# Minibinder variants against bacterial glutamyl-tRNA amidotransferase

Target, glutamyl-tRNA amidotransferase (possibly a single domain): MSILADLQESVKSALKAGDRERVMALRMIVCELQKEAKQVRQELDEAAEQRVLLRELRRREESIEAFRAGGREDLASHEEYAVALIEDLLPKQMDETELSDLIERAVADTGASSIKDMGKVMAAIMSQGGVRVDGKLASRLVKERLSA

Starting binder: SELGNLSDEEVDEEEKEFYKDLKKYEKDSEKLVKKLEKLKKKGSKGSKKLMLKYARKFAKKYPLATLELLYDNVVQFPEIRKVEPQ

All structures and effects on binding described here were predicted by computer, and none was measured in an experiment.

## K82D

The K82D mutation, in binder helix 4, was expected to leave affinity about the same. Lysine and aspartate alike only grazed the target's Arg72, which may be why reversing the charge mattered little. Binder Arg81 lost its hydrogen bond to the backbone of target Ala66 at no evident cost. The starting design remained the baseline.

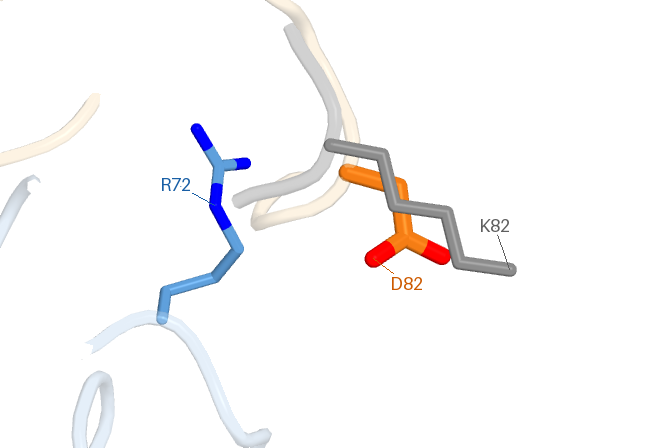
K82D beside target Arg72, with the old side chain in gray, the new one in orange and the target residue in blue. In every panel, a dashed line is a polar contact in that particular model; only those that persist from model to model count as bonds in the text.

## Y71S

Y71S, in binder helix 3, was predicted to enhance affinity. The tyrosine had rested against target Phe67 and Glu79 and hydrogen-bonded to His78. Serine instead hydrogen-bonded to target Arg60 and Glu79, while the backbone bond to Ser63 persisted.

Binder Leu70 also reached target Leu75, and binder Asp72 no longer sat near the like-charged target Glu32. A small polar residue probably let the helix settle more comfortably than the bulky ring had. This variant became the baseline.

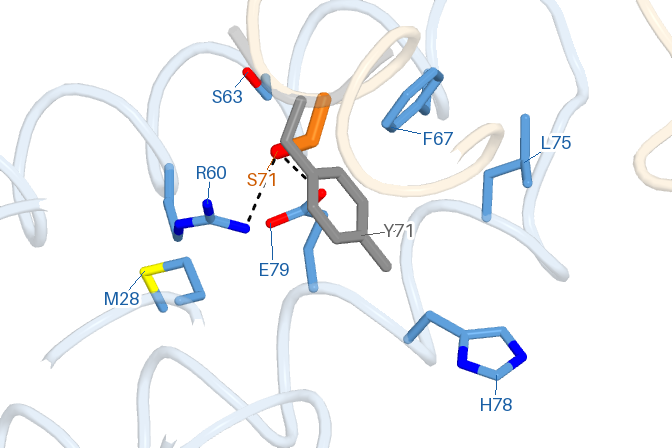
Y71S among target Met28, Arg60, Ser63, Phe67, Leu75, His78 and Glu79.

## E15M

Reduced affinity was expected from E15M, in binder helix 1. Glutamate had lain against target Leu15 and formed a salt bridge with Arg27. Uncharged methionine could not make that bridge and contacted target Val11 and Lys12 instead.

Binder Tyr19 switched from target Gln34 to Gln8, and binder Phe18 left target Cys31, suggesting that the bridge had helped hold the helix in position. The mutation was not kept.

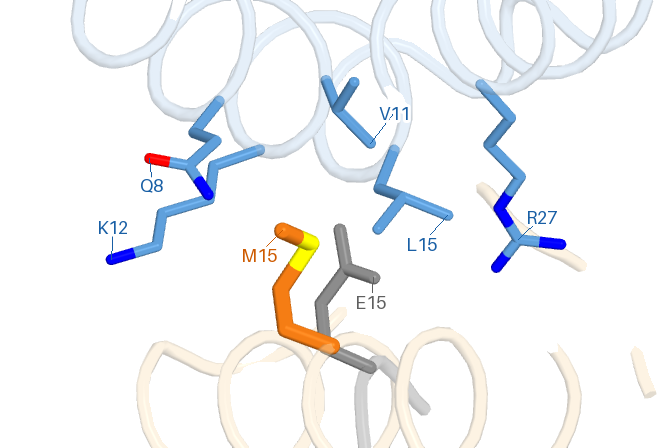
E15M with target Gln8, Val11, Lys12, Leu15 and Arg27.

## V83Q

V83Q, in the binder's C-terminal loop, was expected to reduce affinity greatly. The valine's backbone had hydrogen-bonded to target Arg72, whereas glutamine found no lasting partner. In helix 3, binder Glu68, Leu70 and Val74 lost their contacts with target Arg60, Leu75 and Ser63, respectively. Releasing the loop may have unsettled the neighboring interface, and the baseline retained valine.

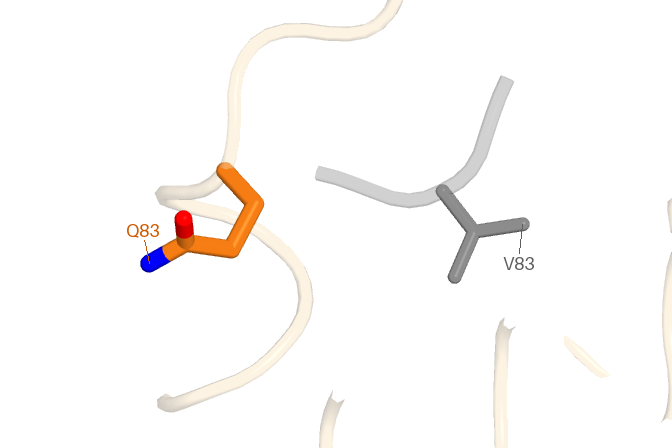
V83Q, with the old binder laid onto the new pose and no target residue near enough to draw.

## D72K

Reversing a charge in binder helix 3 with D72K was expected to enhance affinity. In the baseline, the aspartate lay near another negative residue, target Glu56. Lysine formed a salt bridge with target Glu32 and leaned against Arg59, although it also approached the positive Lys35.

Exchanging an acidic neighbor's repulsion for a salt bridge plausibly outweighed that drawback. Binder Glu68 and Ser71 also gained bonds to target Arg59, and binder Phe18 met target Met28. D72K was carried forward alongside Y71S.

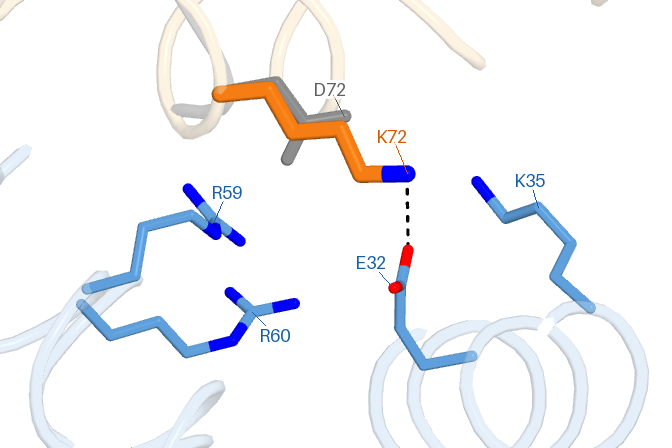
D72K with target Glu32, Lys35, Arg59 and Arg60.

## L67R

Predicted affinity held steady with L67R, in binder helix 3. Leucine had touched target His78. Arginine preserved that contact, added a hydrogen bond to the same histidine and reached target Leu75. The contacts did not explain why these additions brought no benefit, and the baseline was unchanged.

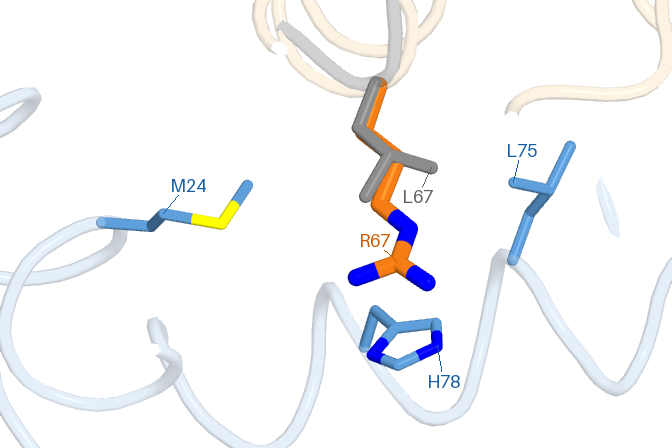
L67R with target Met24, Leu75 and His78.

## E84Y

E84Y, in the binder's C-terminal loop, was expected to have little effect on affinity. Glutamate had formed a salt bridge with target Arg72 while lying near the negative Asp74. Tyrosine simply rested against Arg72. Losing an attraction and a repulsion together may have roughly balanced out. The mutation was not adopted.

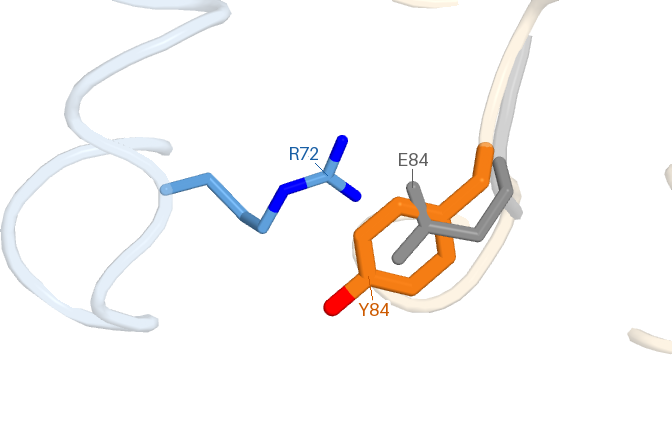
E84Y beside target Arg72.

## S71K

A large reduction in affinity was predicted for S71K. In the baseline, this helix 3 serine hydrogen-bonded to target Arg59 and Glu79, with backbone bonds to Arg59 and Ser63. Lysine made a salt bridge with target Glu79 and touched Phe67, but brought its positive charge close to Arg60.

Binder Phe18, Glu68 and Leu70 lost their contacts with target Met28, Arg59 and Leu75, respectively. Like the original tyrosine, lysine was probably too large, with repulsion adding to the cost. Serine stayed.

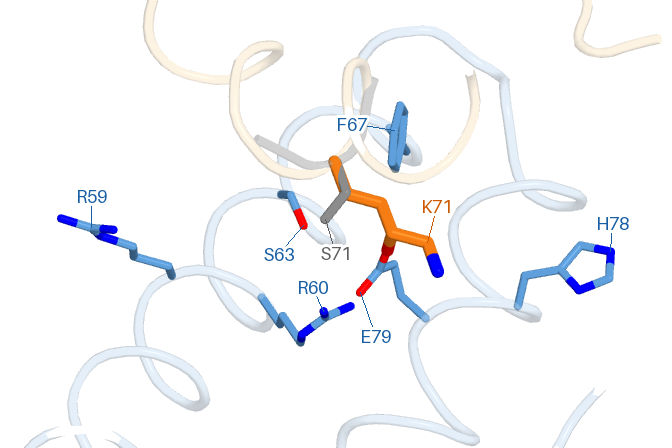
S71K among target Arg59, Arg60, Ser63, Phe67, His78 and Glu79.

## G4H

The G4H variant was expected to bind about as well as the baseline. Glycine, in the binder's N-terminal loop, had only brushed the target from Leu15 to Gly18, and histidine made no persistent contact. The position appeared to contribute little, and the mutation was left out.

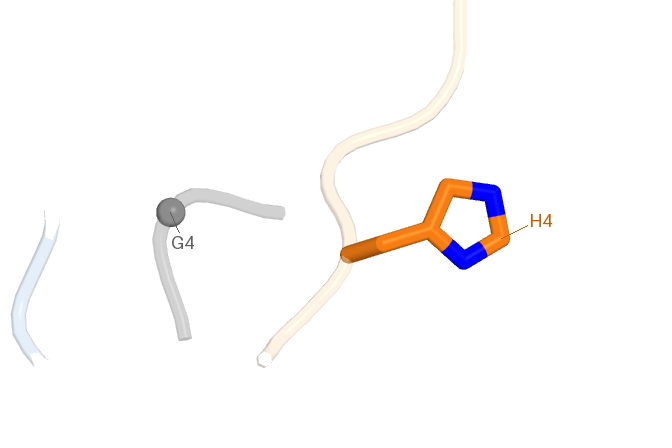
G4H, with the old binder superimposed on the new pose and no target residue close enough to show.

## S71H

S71H, in binder helix 3, was expected to reduce affinity. Histidine hydrogen-bonded to target Glu56 and Glu79 and pressed against Arg59 and Arg60, but gave up serine's bonds to Arg59 and Ser63. Binder Glu68 lost its salt bridge with target Arg59, and binder Phe18 parted from target Met28.

Tyrosine, lysine and histidine all fared worse than serine despite their different chemistry, pointing to size as the likely shared problem. The baseline kept Ser71.

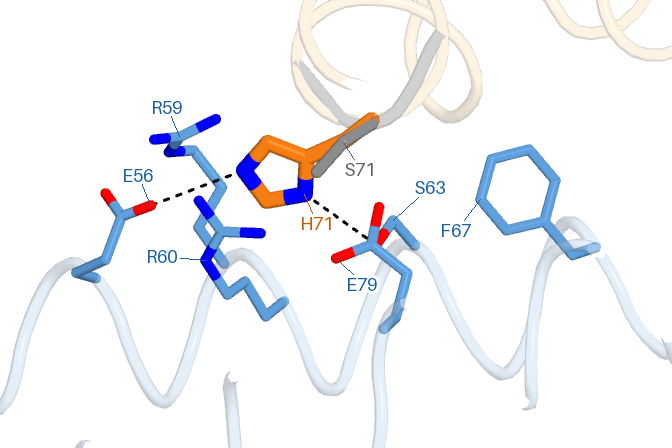
S71H among target Glu56, Arg59, Arg60, Ser63, Phe67 and Glu79.

## L22V

No appreciable change in affinity was predicted for L22V, in binder helix 1. The shorter valine still reached target Cys31, so either hydrophobic residue seemed adequate. Nearby, binder Tyr19 lost its hydrogen bond and packing with target Gln34 without an apparent penalty. Leucine was retained.

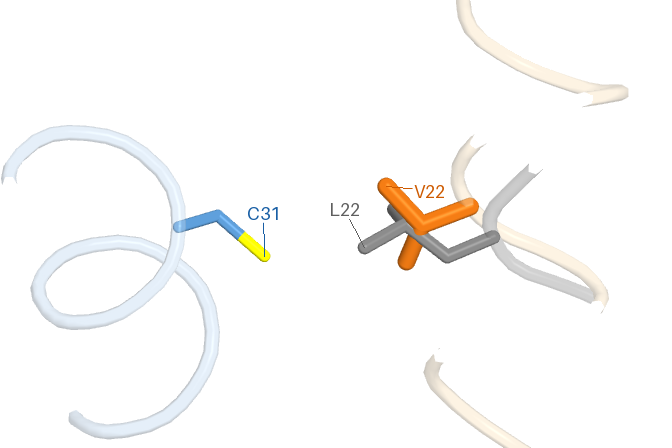
L22V beside target Cys31.

## A65F

A65F, in the loop before binder helix 3, was expected to enhance affinity. Alanine had made no consistent contact, whereas phenylalanine reached target Met24. Binder Phe18 and Leu64 closed in on the same methionine.

The flexible, nonpolar side chain of methionine suits aromatic neighbors, and the new ring probably completed a hydrophobic cluster linking the loop and helix 1 to the target. A65F joined Y71S and D72K in the baseline.

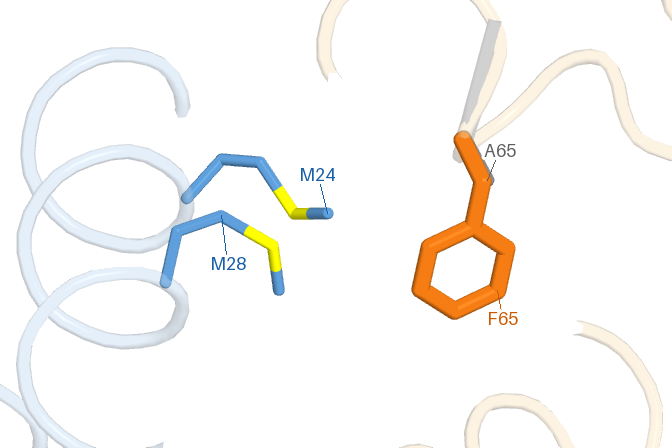
A65F with target Met24 and Met28.

## V74R

With V74R, in binder helix 3, expected affinity fell sharply. Valine had nestled against target Ser63, Ala66 and Phe67. Arginine still touched Ala66 and Phe67 and hydrogen-bonded to the Ala66 backbone, but binder Arg81 lost its own bond to that backbone.

Binder Leu70 also left target Leu75, and binder Glu14 lost its salt bridge with target Arg27. The long, charged side chain likely crowded a site suited to a compact nonpolar one. The mutation was dropped.

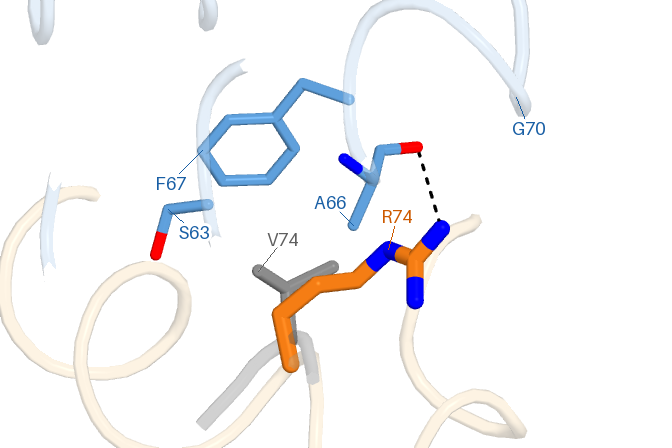
V74R with target Ser63, Ala66, Phe67 and Gly70.

## L67N

L67N was expected to leave affinity essentially unchanged. Like leucine, asparagine lay against target His78, and it added a hydrogen bond there. Together with L67R, this suggested that the helix 3 position tolerated varied side chains and gained little from bonding to the histidine. Leucine remained in the baseline.

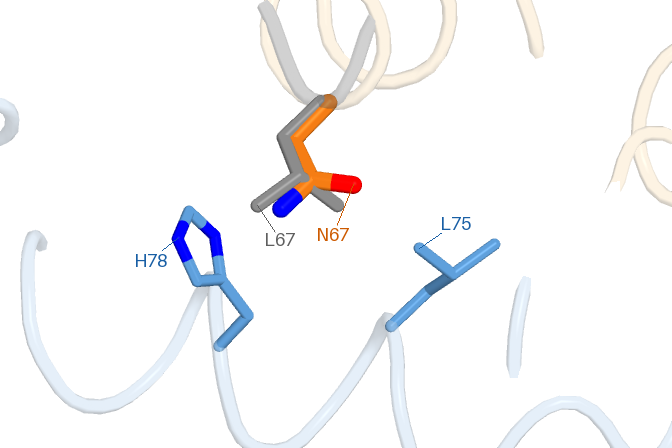
L67N with target Leu75 and His78.

## E68D

Shortening an acidic side chain in binder helix 3 with E68D made little difference to predicted affinity. Both residues touched target Met28. Aspartate lacked glutamate's salt bridge with target Arg60 but also avoided the negative Glu32 and Glu56, changes that may have offset each other. Binder Ser71 lost its backbone bond to target Ser63. The variant was not carried forward.

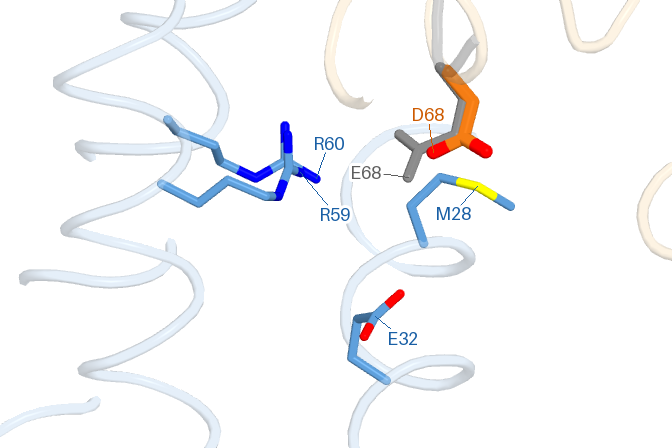
E68D with target Met28, Glu32, Arg59 and Arg60.

## V83D

Affinity was expected to stay about level with V83D. Aspartate lost the valine's backbone hydrogen bond to target Arg72 but remained against that residue. Neighboring binder Glu84 lost both its salt bridge with target Arg72 and its proximity to Asp74.

Because V83Q and V83D both removed the backbone bond, that loss alone could not explain the glutamine result. Keeping some contact with Arg72 and leaving helix 3 seated may have mattered more. Valine was kept.

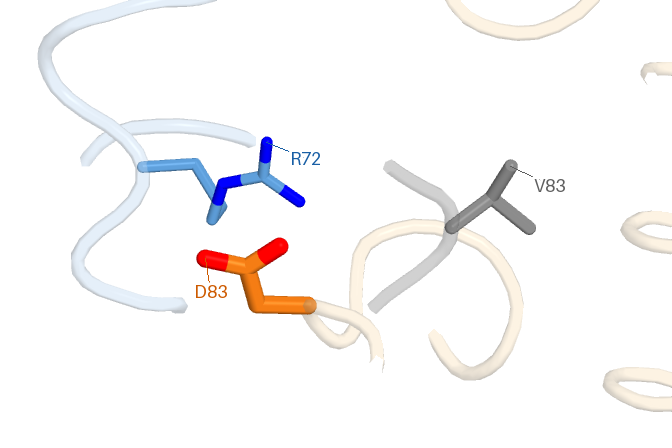
V83D beside target Arg72, with the old binder laid onto the new pose.

## The final design

The best design combined A65F, Y71S and D72K, which together were expected to enhance affinity greatly over the start.

Final binder: SELGNLSDEEVDEEEKEFYKDLKKYEKDSEKLVKKLEKLKKKGSKGSKKLMLKYARKFAKKYPLFTLELLSKNVVQFPEIRKVEPQ

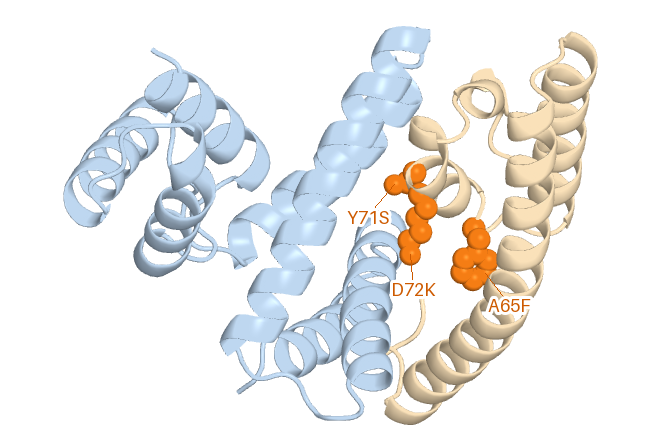
The whole final complex, with the target in pale blue, the binder in pale orange and the side chains changed by A65F, Y71S and D72K as orange spheres.

## What the target wants from a binder

The predictions favored hydrophobic cover for the target's nonpolar residues. Binder Val11 lay over target Leu15, binder Phe18 spanned target Met24, Met28 and Cys31, and an aromatic ring at binder position 65 extended the cover of Met24. Beside this patch, glutamate at binder position 15, paired with target Arg27, was preferred to methionine.

Along binder helix 3, the preferred side chains were small and polar at position 71, positive at 72 near target Glu32, and compact and nonpolar at 74. Binder Leu70 met target Leu75, a contact lost in every variant with a large predicted drop in affinity. Binder Arg81 and Val83 held target Arg72 through backbone hydrogen bonds.

Binder positions 4, 22, 67, 68, 82 and 84 tolerated the substitutions tried without benefiting. The predictions argued against bulky residues at 71, arginine at 74, glutamine at 83 and removing the acid at 15. A new hydrogen bond or salt bridge seemed a poor trade when the side chain making it disturbed the surrounding packing.